# Editing a minibinder against archaeal NusA

The target is the probable transcription termination protein NusA from Archaea.

Target sequence: MVKLTNDEIKCMTLFQQLTGASARDCIVDKETAIFVVSEGELGRAIGKGGSAIMRVRDVFKRKIEVVEYAENPERFVRNIFSAVEIKNLKIDESGVSRMVRVTVDSRDRGTAIGRNGEKVKMARMLMQRYFGMDLRLL

Starting binder sequence: EEYTPEELEEIYIRKIRKYFPKKRAERWERKIKRKVRRGNLGFFGQLMSLFETAEEKGEPIKEYADAIDSIL

Nothing here is measured in an assay: all structures and effects on binding are computed predictions.

## 1. N40→S and M48→T

Binder loop residue N40 hydrogen-bonds to target Q16 and rests against S22, while M48 in binder helix 3 contacts target N6 and I9. The predicted outcome for target engagement is a loss. The mutant cannot be placed reliably, and neither edit can be blamed alone. The starting design remains the baseline, the best design so far, on which each mutant is built.

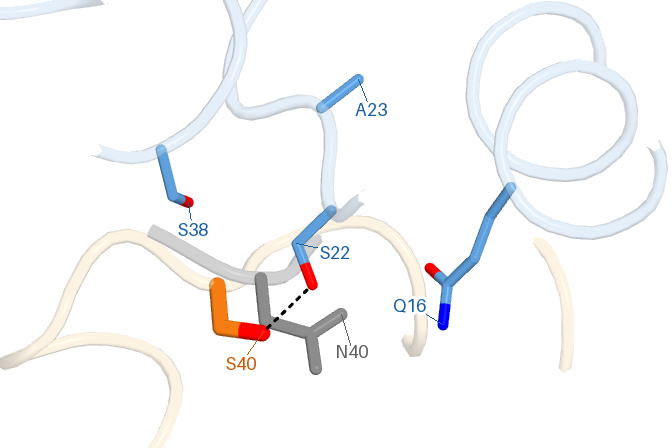
N40→S, with the old side chain in gray, the new in orange, and target Q16, S22, A23 and S38 in blue. Throughout, dashed lines are the polar contacts of just the one model drawn; the description keeps to bonds found in a majority of the models.

## 2. N40→Y

Binder N40, the partner of target Q16 and S22, now changes alone to a large aromatic residue. The edit is predicted to destabilize the complex. Its new contacts are uncertain, but tyrosine probably cannot reproduce the small amide's hydrogen bond.

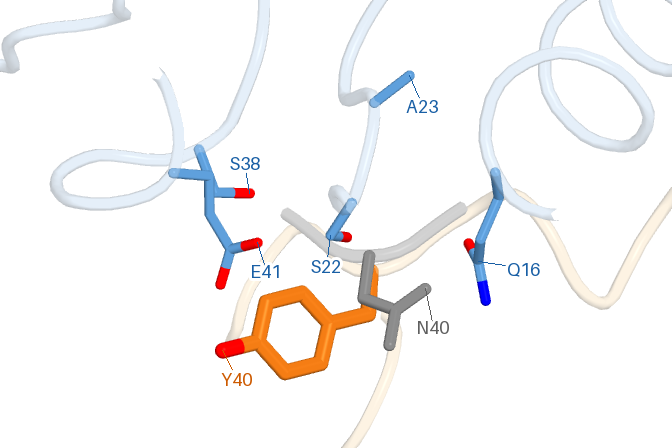
N40→Y near target Q16, S22, A23, S38 and E41.

## 3. G39→Y

Binder loop residue G39 hydrogen-bonds through its backbone to target R24 and S38. Carrying tyrosine here, the modelled complex appears less stable than the baseline. No dependable arrangement emerges. A side chain may crowd this close backbone approach.

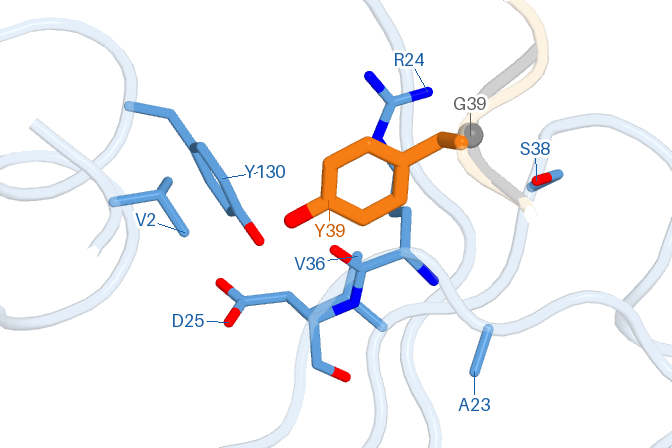
G39→Y overlaid on the earlier pose, near target residues including R24, D25 and S38.

## 4. Q46→L

Q46 in binder helix 3 lies against target T13, and leucine removes its polar tip. The computed result is a loss of engagement. The mutant's contacts are unresolved; a branched, nonpolar side chain may suit this polar neighborhood poorly.

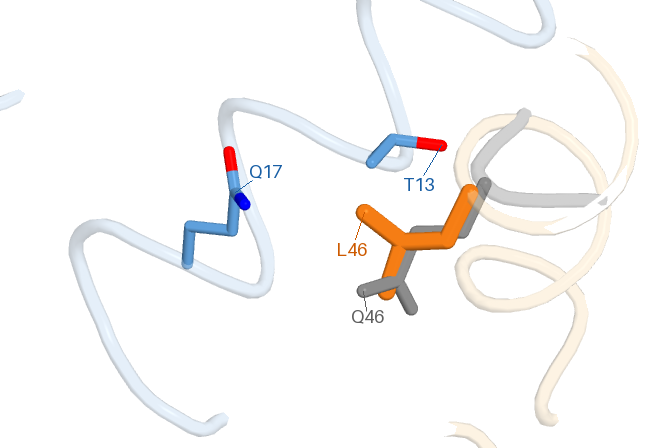
Q46→L beside target T13 and Q17.

## 5. G39→T

Threonine puts a modest side chain on binder G39, whose backbone meets target R24 and S38. In the prediction, this destabilizes the complex. Placement is again uncertain. Since threonine and tyrosine both lose, the loop may need glycine's tiny size or its unusual backbone freedom.

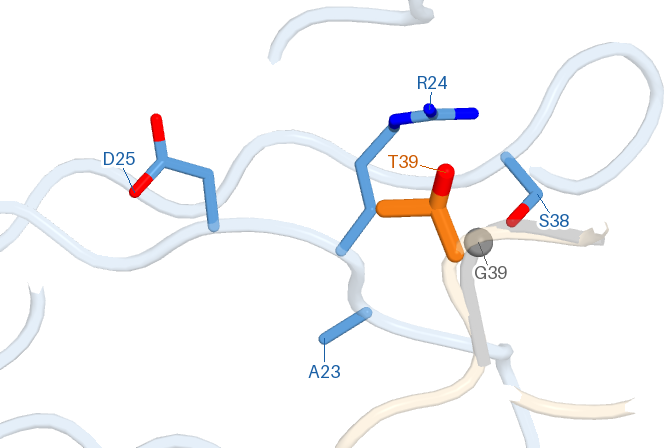
G39→T overlaid on the earlier pose, with target A23, R24, D25 and S38.

## 6. F43→Y

F43 in binder helix 3 only grazes target Q16. With tyrosine's added hydroxyl, the modelled complex appears about as stable as the baseline. Y43 still just brushes Q16, suggesting a peripheral position, although binder L41 loses its contact with target M12. The edit is not kept.

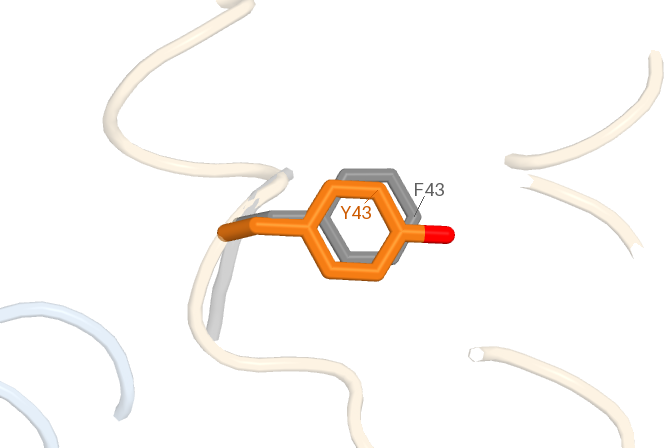
F43→Y, with no target residue near enough to draw.

## 7. Y3→A

Y3, in the binder's N-terminal loop, shares a backbone hydrogen bond with target L4. Trimming it to alanine gives a predicted loss of engagement. The mutant has no well-defined position on the target. Alanine can form the same backbone bond, so the ring may help by holding the segment in place.

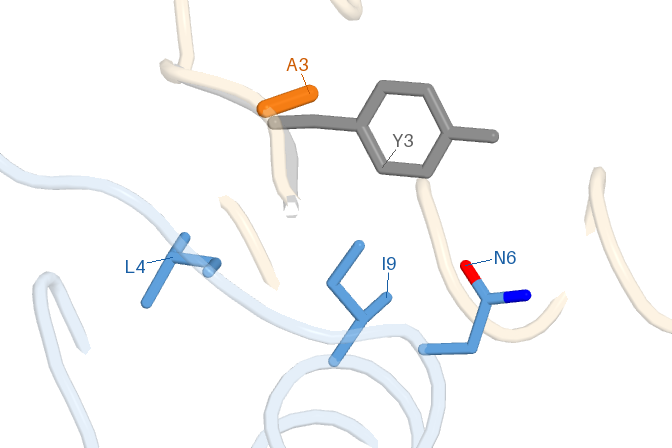
Y3→A with target L4, N6 and I9.

## 8. S49→N

S49 in binder helix 3 makes no lasting contact with the target. Asparagine here is predicted to stabilize the complex greatly. N49 hydrogen-bonds to target K10, probably because its amide oxygen reaches a lysine that serine is too short to hold. This mutant becomes the baseline.

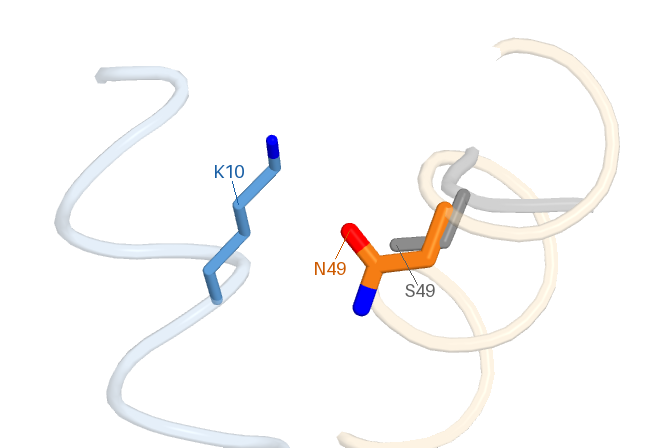
S49→N beside target K10.

## 9. L8→N and F44→Y

L8 in binder helix 1 leans on target I9, which F44 in binder helix 3 also skims. Carrying both edits, the modelled complex appears far less stable than the baseline. Its geometry is unresolved. Both edits add polarity near a hydrophobic side chain, a plausible cost, but their effects cannot be separated.

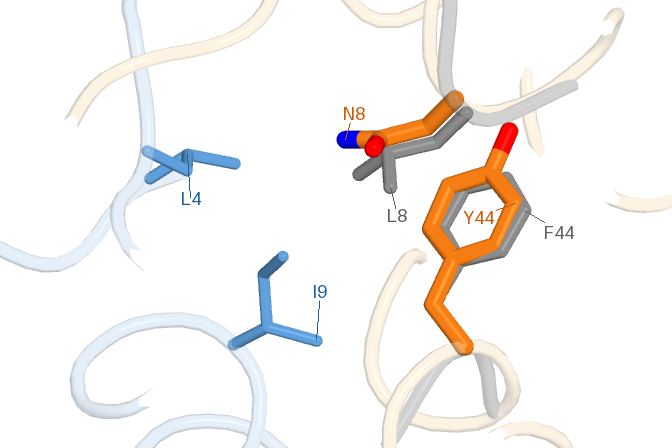
L8→N and F44→Y overlaid on the earlier pose, with target L4 and I9.

## 10. E52→R

In the baseline, E52 in binder helix 3 forms a salt bridge with target K10. The predicted outcome of reversing its charge is a large loss. No reliable placement results, and the likely cause is that attraction to the lysine becomes repulsion.

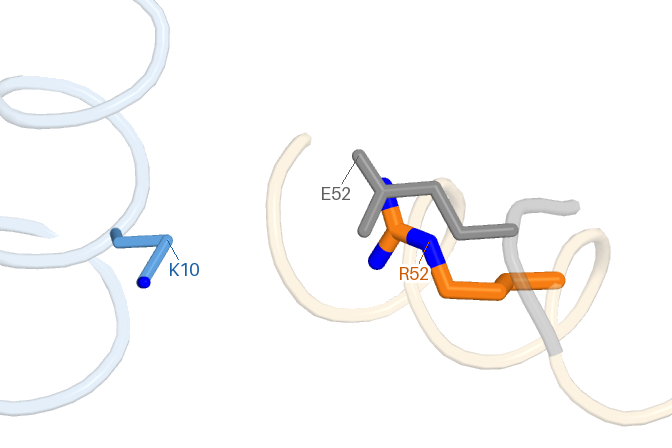
E52→R beside target K10.

## 11. G39→A and I61→P

Binder G39 bonds through its backbone to target S38, while I61 in binder helix 4 has no persistent target contact. Together the edits are predicted to destabilize the complex severely. The contacts cannot be read. Alanine may strain the loop, proline may break the helix, or both.

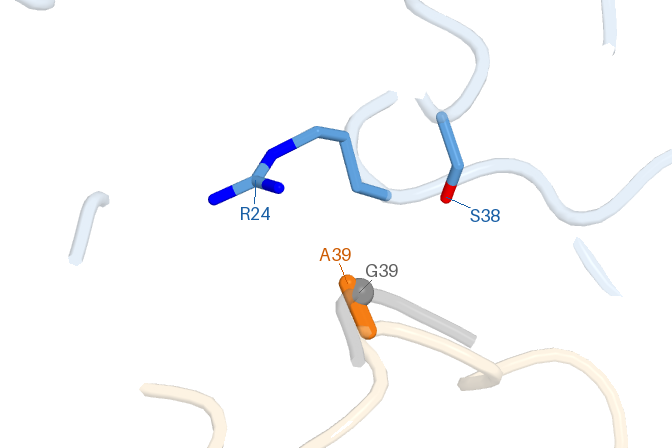
G39→A with target R24 and S38.

## 12. E2→R and N49→R

Binder loop residue E2 sits against target K3 and T5, and binder N49 hydrogen-bonds to target K10. With two arginines, the computed complex appears far less stable than the baseline. Its arrangement is uncertain. Each edit brings positive charge toward a target lysine, so either could be responsible.

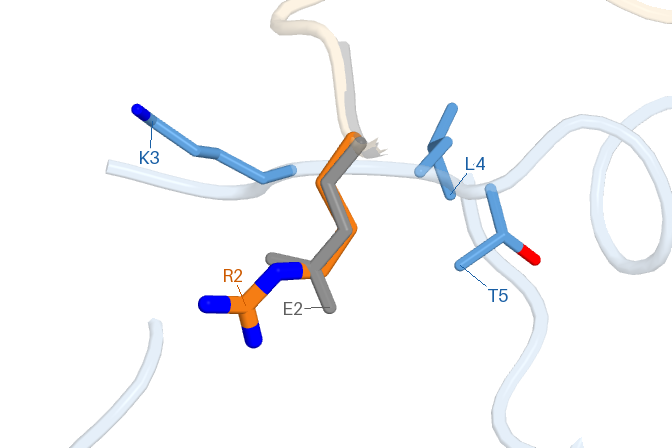
E2→R with target K3, L4 and T5.

## 13. T4→L and G39→T

Binder loop residue T4 touches target M1, and the backbone of binder G39 bonds to target S38. The pair brings a large predicted loss of engagement. No trustworthy pose emerges. G39→T has already lost alone and probably contributes, leaving the effect of T4→L unknown.

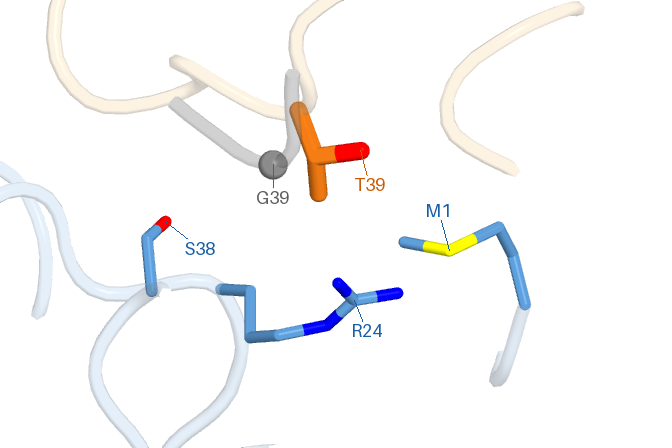
G39→T with target M1, R24 and S38.

## 14. Q46→S and L50→V

Both edits shrink residues in binder helix 3, where Q46 contacts target T13 and L50 has no regular target partner. They are predicted to stabilize the complex, and both join the baseline. S46 only brushes target T13 and Q17, and V50 gains no partner, so the contacts do not explain the gain. Given the loss with leucine, position 46 may prefer a polar residue, but neither edit is tested alone.

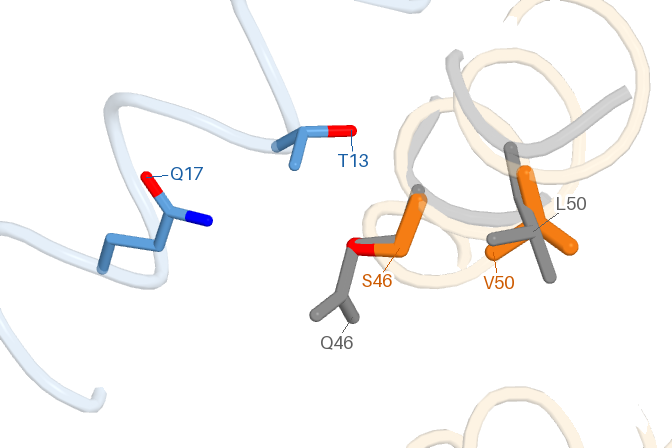
Q46→S and L50→V with target T13 and Q17.

## 15. A67→E

A67 in binder helix 4 has no sustained contact with the target. Carrying glutamate, the modelled complex appears more stable than the baseline, and the edit is kept. E67 makes no steady contact either, so the interface offers no explanation. An effect on the binder's own helix or overall charge is possible.

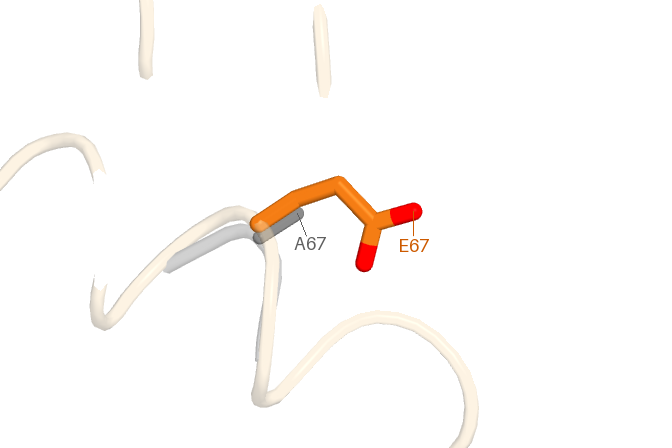
A67→E, with no target residue near enough to draw.

## 16. L8→Y

L8 in binder helix 1 makes a hydrophobic contact with target I9. The predicted outcome of tyrosine here is an improvement, giving a new baseline. Y8 lies against target L4 and I9 and hydrogen-bonds to the target backbone at L4, T5 and N6, as well as to the N6 side chain. Binder P5 loses contact with target V2. Unlike the asparagine tried alongside F44→Y, tyrosine adds a polar group while keeping a broad nonpolar surface, which probably explains the gain.

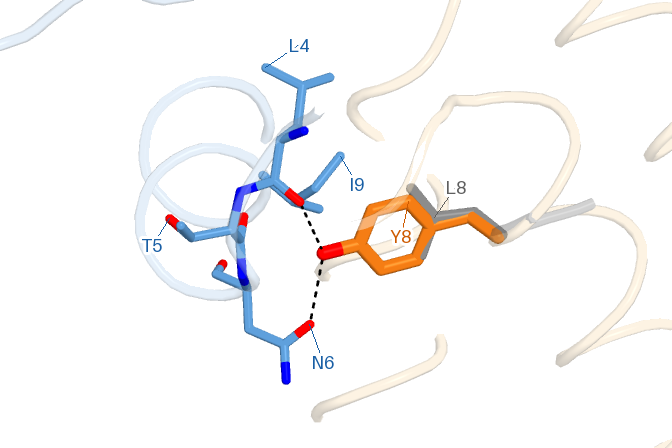
L8→Y with target L4, T5, N6 and I9.

## 17. R37→N

R37 in binder helix 2 has no consistent partner on the target. Asparagine leaves the predicted complex essentially unchanged. N37 finds no partner either, suggesting that this charge matters little to the interface. The baseline retains R37.

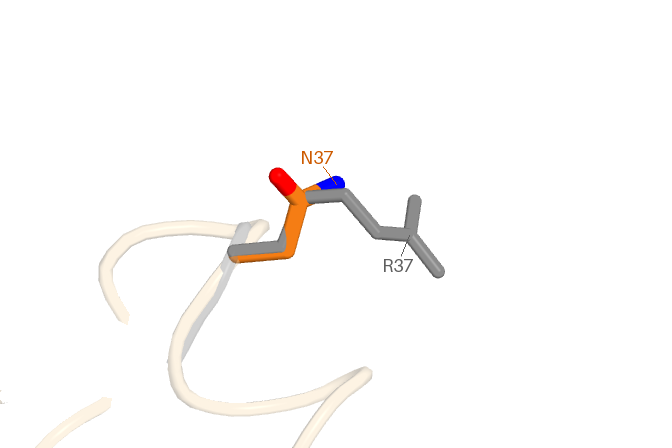
R37→N, with no target residue near enough to draw.

## 18. Y3→D

Binder Y3, paired backbone to backbone with target L4, becomes a short acidic residue. The modelled complex appears far less stable than the baseline. D3 keeps the hydrogen bond, so that contact cannot explain the loss. With alanine also losing, the ring's bulk or nonpolar surface seems to matter.

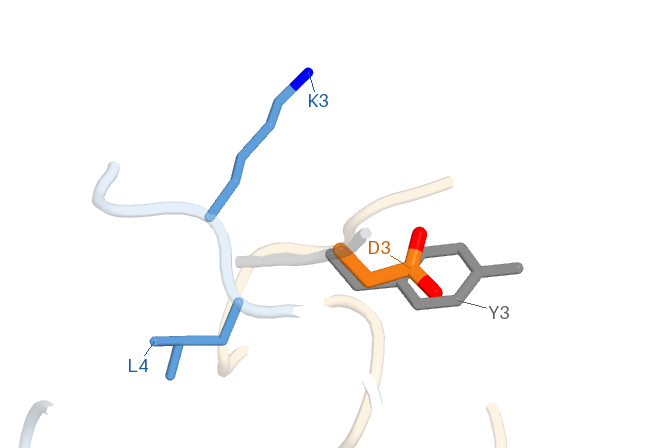
Y3→D with target K3 and L4.

## 19. L41→A

L41 in binder helix 3 nestles against target M12 and R24 and shares a backbone hydrogen bond with target A23. Shortening it to alanine gives a large predicted loss of engagement. A41 keeps the bond but loses both packing contacts, suggesting that leucine's bulk anchors this end of the helix.

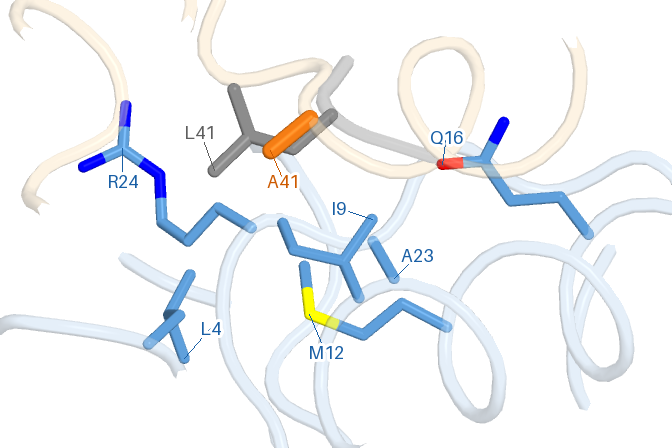
L41→A among target L4, I9, M12, Q16, A23 and R24.

## What this target wants from a binder

The best design is mutant 16, which carries L8→Y, Q46→S, S49→N, L50→V and A67→E. It is predicted to engage NusA far better than the start, with a confidently modelled interface.

Final binder sequence: EEYTPEEYEEIYIRKIRKYFPKKRAERWERKIKRKVRRGNLGFFGSLMNVFETAEEKGEPIKEYADEIDSIL

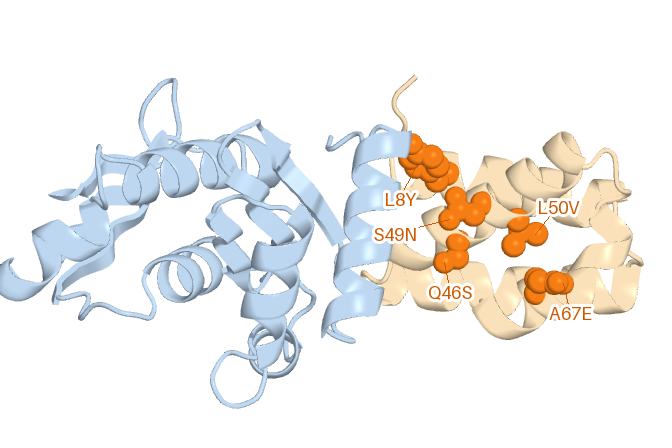
The final complex, with the target in pale blue, the binder in pale orange and the changed side chains as orange spheres.

Along the target's N-terminal stretch, the predictions favor tyrosine at binder positions 3 and 8, the latter combining nonpolar contact with hydrogen bonds. Around target Q16, S22 to R24 and S38, they favor glycine at binder position 39, a small amide at 40 and leucine's hydrophobic bulk at 41. Binder G42 and G45 add backbone bonds to target T13, though neither is varied.

Near target K10, they favor a negative charge at binder position 52 and asparagine at 49. The N49 hydrogen bond seen on its introduction is not among the final design's main contacts, where binder E52 and M48 engage that lysine. Binder E67 and the S46 and V50 pair are also favored, for reasons the contacts leave open.

The predictions argue against adding a side chain at binder position 39, shrinking Y3 or L41, placing tyrosine at 40 or leucine at 46, and pointing positive charge at the target's K10.